Substitutions in a nanobody designed against sulfite reductase

The target is sulfite reductase from Desulfobulbaceae, possibly a single domain of it: MASIEYGGSSFSVDEDGFLTNGMEEWNEQWVEYVKSEEGITDMTDEHWKVINALQDYYKKNGIAPMVRILSKTTGFPLKRIYELFPSGPGKGACKMAGLPKPTGCV

The starting nanobody, numbered sequentially along its chain, is: QVQLVESGGGLVQAGDSLRLSCAASGRDFSKHNMGWFRQALGKEREFVAVISGNGAAKYYTDSVKGRFTISRDNAKNTVYLQMNSLKPEDTAVYYCARSDKGSIVAFSREENINYWGQGTQVTVSS

Predicted structure:
């Protein structure tokens, strides 16, 4: 098991860089770390709408939403989600949201 | 052309500290993840630590966390490994490495390493 250090915080991650303890370790510094990896200049209300939708769905259902559910909930087409998160809804948005490595969020 | 030259290895006692340096040639040093692997006699080379190009993110193997600190000086094109509280099991050849891929987590997989140094021996006696 390995860990990432960023901004004075330490995060336990799997081999793909997802938080092994999920949202239990999630915080502002995790968002800043993933933001830097994604090359996102500024977090916007649209970014947070995606993050909040992912976290709320996961808290309720125990899994990440399928892309079409995320798109419906946020009102953003998949193209817009890729514009917001260049690595896409899984490797970008789900990772930033502190969800574990998704099996259904592609 | 990228060349990586390690220095700072040596023979020390358990509990001692040692600082390794890696001087990098070539352009765009600050754009690349830099790090360290090590290989003990008779064992496979293993990941130790990596630092992101701008120095903001660091990633360590569990066995060295809290004892080793990676840092870089982009003005000098140099990456460092400060090794504190050394143990006999830290005995290995330490290799500086550079990856052109963006993820620091991906650095831990040897197939993602683009350039290697020659290695410097660290020996920790009990």
């Amino acid at each position: 098991m390995a860990s990432i250090e960023y901004g004075g915080s330490s995060f336990s991650v799997d081999e793909d860089g997802f938080l092994t303890n999920g949202m239990e370790e999630w915080n502002e510094q995790w968002v800043e770390y993933v933001k830097s990896e994604e090359g996102i200049t500024d977090m916007t209300d649209e970014h947070w709408k995606v993050i909040n939708a992912l976290q709320d769905y996961y808290k309720k259902n125990g899994i990440a939403p399928m892309v079409r559910i995320l798109s419906k909930t946020t009102g953003f087409p998949l193209k817009r989600i890729y514009e917001l998160f260049p690595s896409g809804p899984g490797k970008g948005a789900c990772k930033m949201a502190g969800l574990p490595k998704p099996t259904g969020c592609v | 052309q990228v060349q990586l030259v390690e220095s700072g290895g040596g023979l020390v006692q358990a509990g001692d500290s040692l600082r390794l340096s890696c001087a990098a040639s070539g352009r765009d040093f600050s754009k690349h993840n830099m790090g360290w692997f090590r290989q003990a006699l008779g064992k496979e080379r293993e990941f130790v630590a990596v630092i992101s190009g701008n120095g903001a993110a660091k990633y360590y193997t569990d066995s060295v966390k809290g004892r080793f600190t990676i840092s870089r000086d982009n003005a000098k094109n140099t990456v460092y490994l400060q090794m504190n509280s050394l143990k006999p099991e830290d005995t290995a050849v330490y290799y500086c490495a550079r990856s052109d891929k963006g993820s620091i987590v991906a650095f831990s997989r040897e197939e993602n390493i683009n350039y290697w140094g020659q290695g410097t021996q660290v020996t920790v006696s009990s």

All structures and changes in binding described here are computed predictions, not measurements.

The first mutant combines A57Q in CDR2 with I104Y in CDR3. In the starting binder, Ala57 rests against target Tyr33 and Ile104 against target Ile4. The predicted effect on binding is a large impairment, and the starting design remains the current lead. The mutant cannot be placed reliably on the target. Both side chains grow, so crowding is a possible cause.

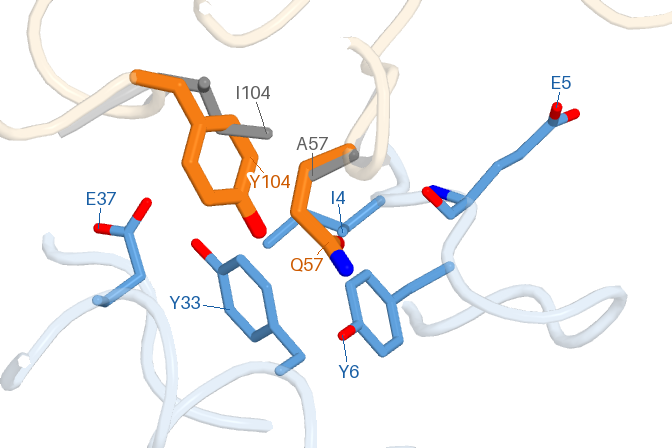
A57Q and I104Y are overlaid on the starting pose near target Ile4 and Tyr33, with old side chains gray, new ones orange and target residues blue. Dashes in these pictures mark polar contacts in a single prediction; the text counts only contacts that most of the models share.

K58N and Y59T alter neighboring CDR2 positions. Binder Lys58 forms a main-chain hydrogen bond with target Glu5, and Tyr59 lies against target Ala2 and Ser3. The resulting nanobody is predicted to bind more loosely than the current lead. No dependable pose emerges. Threonine may cover too little of the target strand, while asparagine may be less suited than lysine to an extended backbone.

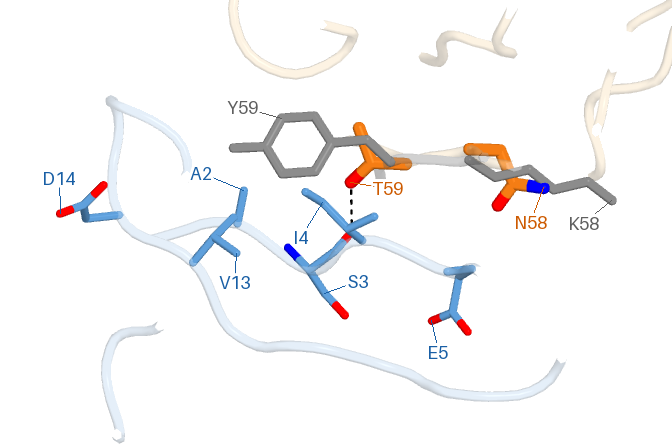
K58N and Y59T are shown with target Ala2, Ser3, Ile4 and Glu5.

Y59L and I104M replace the tyrosine on target Ala2 and Ser3 and the isoleucine on target Ile4. The modelled interaction is greatly strengthened, and this mutant becomes the current lead. Leu59 keeps the tyrosine's partners and also reaches Ile4, while Met104 lies against target Glu37, with a hydrogen bond involving the backbone. Binder Asp62 gains a main-chain bond with target Met1, contact with Ala2 and a hydrogen bond to Ser3, although binder Val105 leaves target Ile4 and Glu15. The more compact leucine and flexible methionine may let the nanobody settle closer to the target's N-terminal strand, but their contributions cannot be separated.

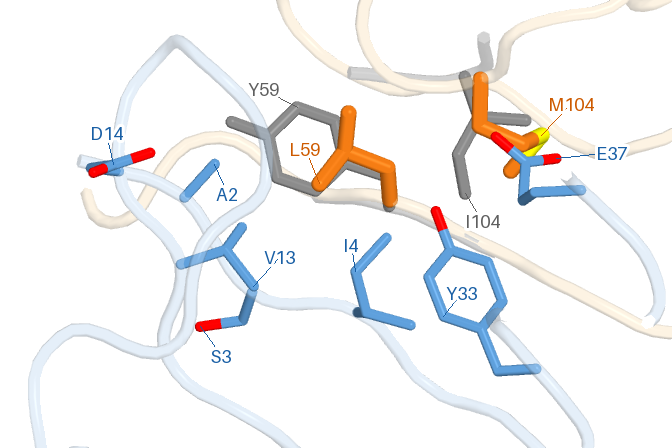
Y59L and I104M are shown with target Ala2, Ser3, Ile4 and Glu37.

K58G removes the side chain of the residue paired with target Glu5, and M104N replaces the methionine on target Glu37. This mutant is expected to bind much worse than the current lead, which is retained. Its position on the target is uncertain. Glycine can still make backbone bonds but may loosen the strand that presents them, and asparagine offers less nonpolar surface than methionine.

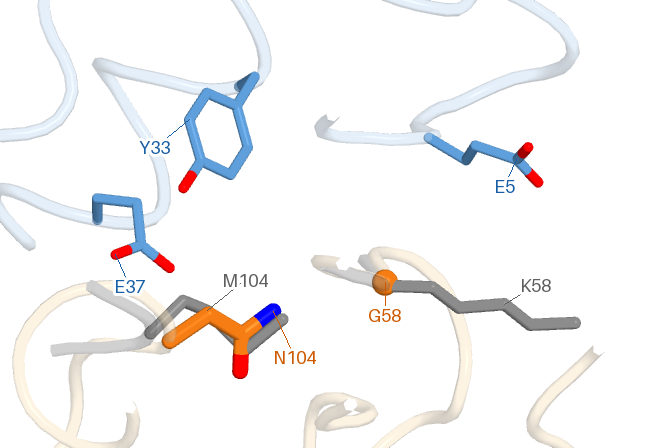
K58G and M104N are shown with target Glu5, Tyr33 and Glu37.

L59Y restores tyrosine where leucine touches target Ala2, Ser3 and Ile4, and M104H puts histidine in place of the methionine on target Glu37. The computed result is a large impairment, and neither substitution is kept. No trustworthy complex is obtained. Rigid rings may fit these sites less well than the aliphatic chains they replace.

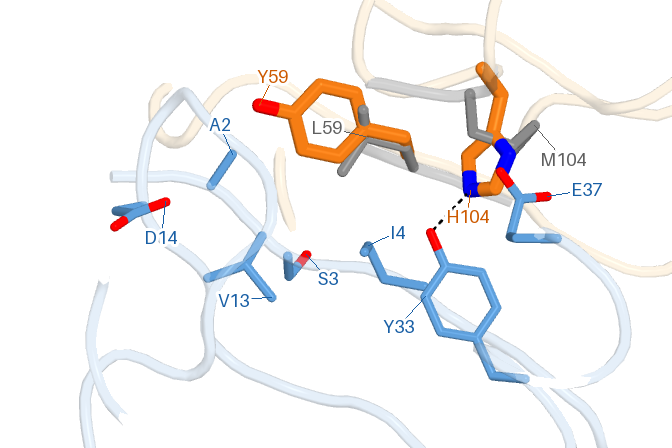
L59Y and M104H are shown with target Ala2, Ser3, Ile4 and Glu37.

L59R and S103R introduce arginine in place of the leucine on target Ala2 to Ile4 and a CDR3 serine that only grazes target Glu37. The product is predicted to be a far looser binder than the current lead. It has no well-defined pose. Although positive charge might seem suited to an acidic target, the long side chains may lack room here.

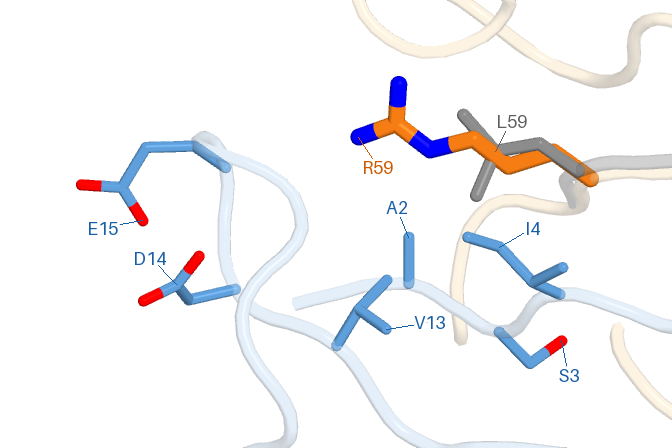
L59R is shown with target Ala2, Ser3, Ile4 and Val13.

A57T changes an alanine that, in the current lead, touches target Tyr6 and Tyr33, and L59K replaces the leucine on target Ala2 to Ile4. The predicted interaction is weakened, so both are set aside. Thr57 keeps both tyrosines, and Lys59 keeps Ala2 and Ile4 but not Ser3. Binder Asp62 and Lys65 lose their hydrogen bonds to Ser3, with Asp62 bonding to the Ala2 backbone instead, and binder Val105 leaves target Gly17. Lysine's hydrocarbon stem seems to imitate leucine only in part.

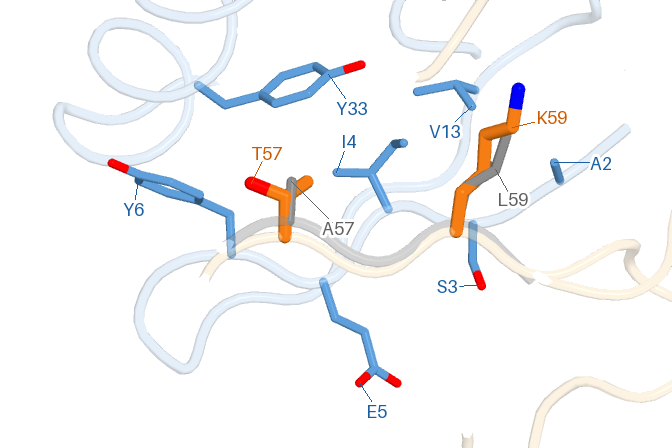
A57T and L59K are shown with target Ala2, Ser3, Ile4, Tyr6 and Tyr33.

L59R is next paired with S103G, again changing the leucine on the target strand and the serine at the edge of target Glu37. The mutant probably binds worse than the current lead, according to the prediction. Arg59 keeps leucine's partners, and binder Met104 and Val105 gain target Tyr33 and Glu15, respectively. However, the main-chain bonds from binder Tyr60 to target Ser3 and binder Asp62 to target Met1 disappear, which may explain the decline. The L59R/S103R mutant differs only at 103 and fares worse still, suggesting that a small residue suits that position.

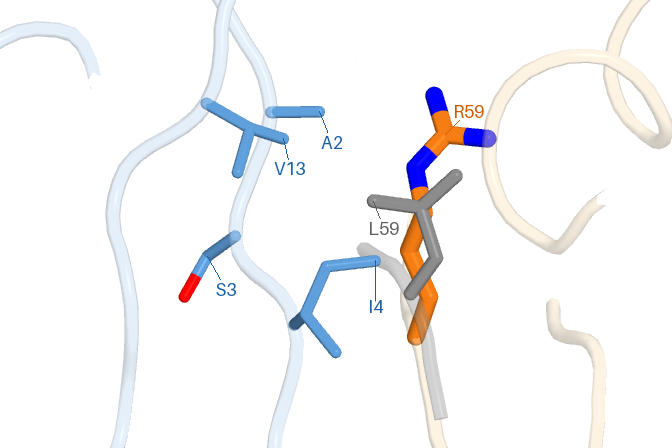
L59R is shown with target Ala2, Ser3, Ile4 and Val13.

L59Y and M104F place aromatic rings where leucine meets target Ala2 to Ile4 and methionine meets target Glu37. A large impairment is predicted, and the current lead stands. Phe104 contacts target Ile4 and Tyr33 and keeps the backbone bond with Glu37, while binder Val105 regains target Ile4 and Glu15. Tyr59 does not reach Ile4, and the main-chain bonds of binder Tyr60 and Asp62 are lost. Extra packing by CDR3 apparently does not compensate for poorer strand pairing.

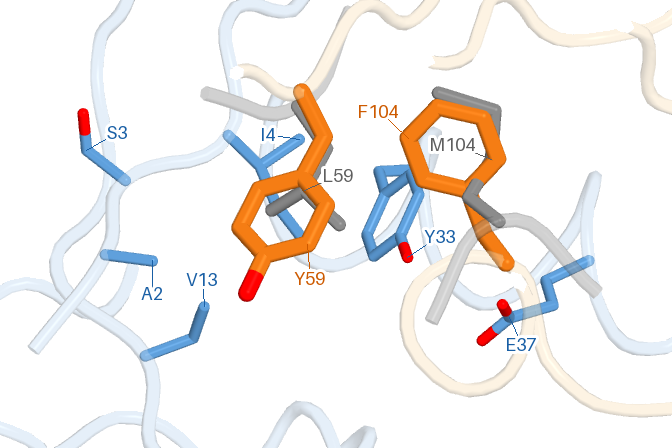
L59Y and M104F are shown with target Ala2, Ser3, Ile4, Tyr33 and Glu37.

A57D and K58L change the alanine against target Tyr6 and Tyr33 and the lysine whose backbone pairs with target Glu5. The resulting binder is computed to be much looser than the current lead, and is dropped. Its binding mode is unresolved. Aspartate would press a charge against aromatic rings, and the pair makes CDR2 more negative opposite an acidic target; either could be unfavorable.

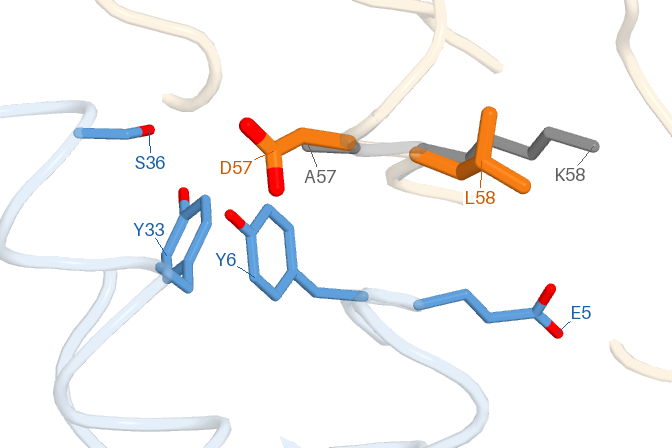
A57D and K58L are overlaid on the earlier design's pose near target Glu5, Tyr6 and Tyr33.

G102S and V105I both lie in CDR3, where Gly102 is only marginally in contact with target Glu37 and Val105 rests on target Asp16 and Gly17. The modelled interaction is strengthened, and this mutant becomes the current lead. Ser102 and Ile105 have the same partners as their predecessors, so their contacts do not explain the gain. Isoleucine may cover the target loop more fully, or serine may steady CDR3, where binder Ser103 now hydrogen-bonds to Glu37.

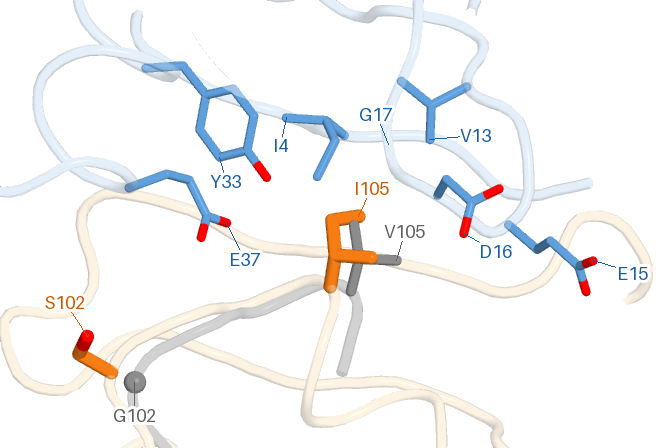
G102S and V105I are shown with target Asp16, Gly17 and Glu37.

I105V reverts the isoleucine on target Asp16 and Gly17. It comes with R109N, which replaces a CDR3 arginine that hydrogen-bonds to the target Glu15 backbone and forms a salt bridge with Asp16. This mutant is expected to bind worse, and the current lead is unchanged. Val105 touches Glu15, Asp16 and Gly17, but Asn109 makes no lasting contact. Asparagine lacks the reach and charge to engage this acidic loop, although the reversion may also contribute.

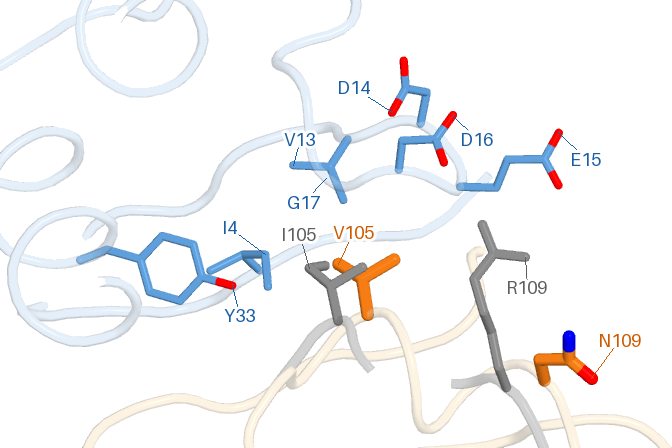
I105V and R109N are shown with target Glu15, Asp16 and Gly17.

L59E and S103L replace the leucine, which now touches target Ala2 and Ile4, and the serine bonded to target Glu37. The prediction is a large impairment, and neither is carried forward. No reliable pose is found. Glutamate would bring a charge to a nonpolar patch, and leucine cannot make the hydrogen bond of a serine hydroxyl.

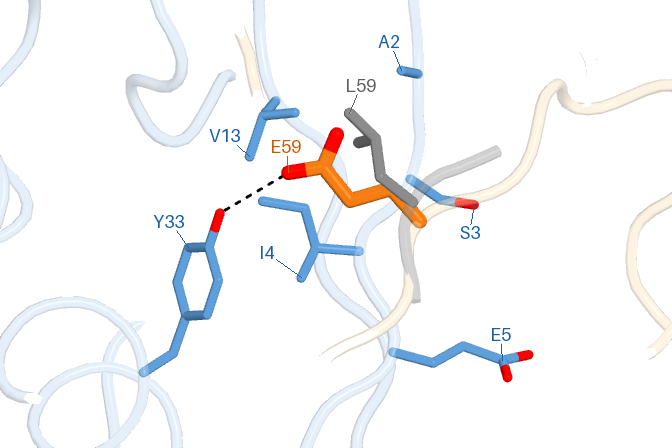
L59E is shown with target Ala2, Ser3, Ile4 and Glu5.

S102V changes the serine at the fringe of target Glu37, and R109L replaces the arginine bonded to target Glu15 and Asp16. The nanobody is predicted to be a looser binder than the current lead, which stays in place. Val102 remains peripheral, and Leu109 has no stable target partner. Both replacements of Arg109 thus remove its bonds and accompany a decline, which points to a role for this residue, though neither isolates it.

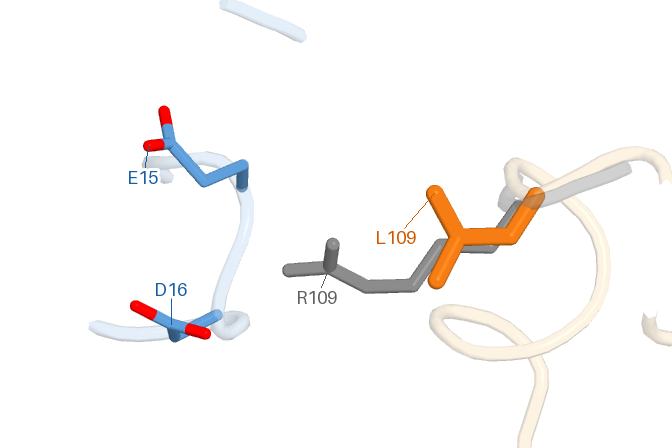
R109L is shown with target Glu15 and Asp16.

L59N and S103L alter the leucine on target Ala2 and Ile4 and the serine hydrogen-bonded to target Glu37. The computed interaction is greatly weakened, and both are discarded. The nanobody shifts on the target: Asn59 touches only Ile4, and Leu103 merely brushes target Asp16, Gly17, Glu37 and Lys95. Binder Tyr60 and Asp62 lose their main-chain bonds to target Ser3 and Met1. Reduced nonpolar packing at 59 and added bulk at 103 may both disturb the fit.

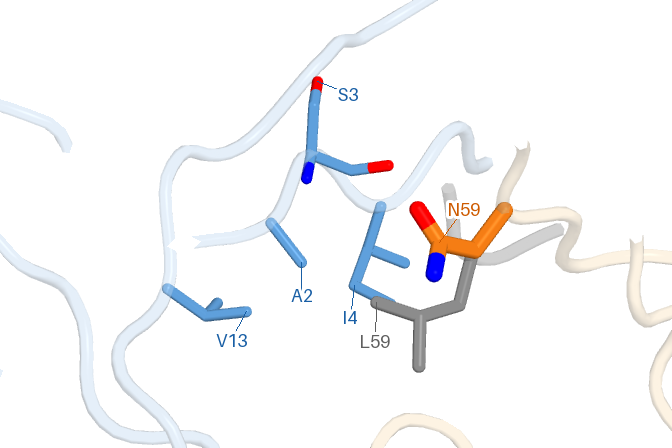
L59N is shown with target Ala2, Ser3, Ile4 and Val13.

A57T and M104R change the alanine on target Tyr6 and Tyr33 and the methionine on target Glu37. The mutant is expected to bind worse than the current lead, and is not adopted. Thr57 keeps both tyrosines, while Arg104 retains the backbone bond with Glu37 and adds a salt bridge to it and a hydrogen bond to target Ser36. These contacts do not explain the loss. The new polar bonds may not repay the cost of shedding water, or threonine, present in another declining mutant, may fit less well than alanine.

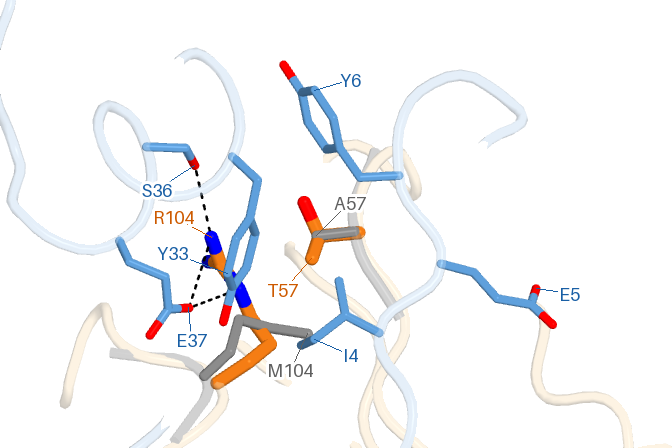
A57T and M104R are shown with target Tyr6, Tyr33, Ser36 and Glu37.

L59F and I105K replace the leucine on target Ala2 and Ile4 and the isoleucine on target Asp16 and Gly17. The predicted effect is a large impairment, so the current lead is kept. The complex cannot be modelled with confidence. Phenylalanine, like tyrosine, may be too bulky at 59, and lysine may give up close packing on the loop despite the negative charge nearby.

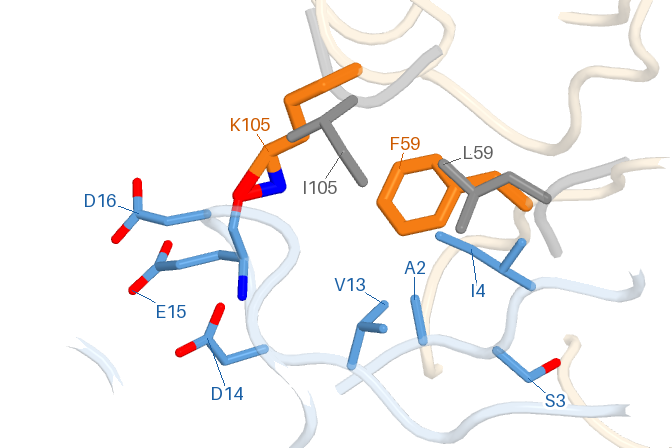
L59F and I105K are shown with target Ala2, Ile4, Glu15 and Asp16.

The best design overall carries Y59L, G102S, I104M and V105I. It is predicted to bind far better than the starting nanobody, with moderate confidence in the modelled interface. Its sequence is: QVQLVESGGGLVQAGDSLRLSCAASGRDFSKHNMGWFRQALGKEREFVAVISGNGAAKLYTDSVKGRFTISRDNAKNTVYLQMNSLKPEDTAVYYCARSDKSSMIAFSREENINYWGQGTQVTVSS

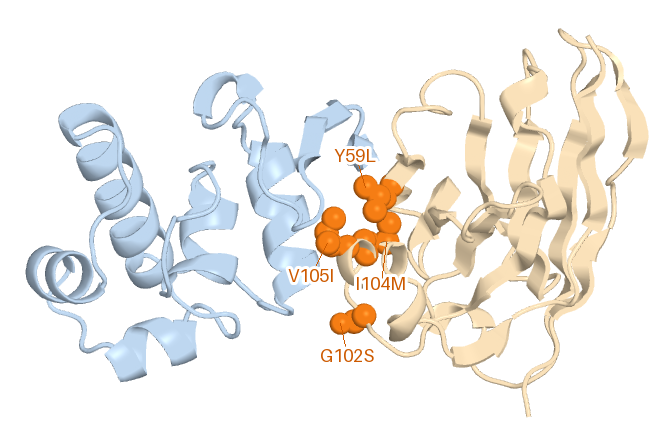
The whole final complex is shown with the target pale blue, the binder pale orange and the side chains that differ from the start as orange spheres.

The predictions favor a binder that pairs with the target's N-terminus, through main-chain bonds from binder Lys58, Tyr60 and Asp62 to target Glu5, Ser3 and Met1, supported by Lys65 bonding to target Ser10. Alongside these, they favor a small alanine at 57 against target Tyr6 and Tyr33, and a medium-sized aliphatic leucine at 59 against target Ala2 and Ile4. In CDR3, they favor a small hydroxyl at 103 and a flexible, nonpolar methionine at 104 beside target Glu37. The target's Glu15 to Gly17 loop appears to suit a branched nonpolar residue at 105 and a long, positive arginine at 109, with serine at 102 on the periphery.

Because substitutions come in pairs, these individual preferences remain inferences. The predictions argue against aromatic, polar or charged replacements at 59 and 104, larger side chains at 57 and 103, and removal of Lys58 or Arg109. Despite the target's acidity, no mutant that introduces lysine or arginine improves predicted binding, and preserving the strand pairing appears more valuable than adding contacts elsewhere.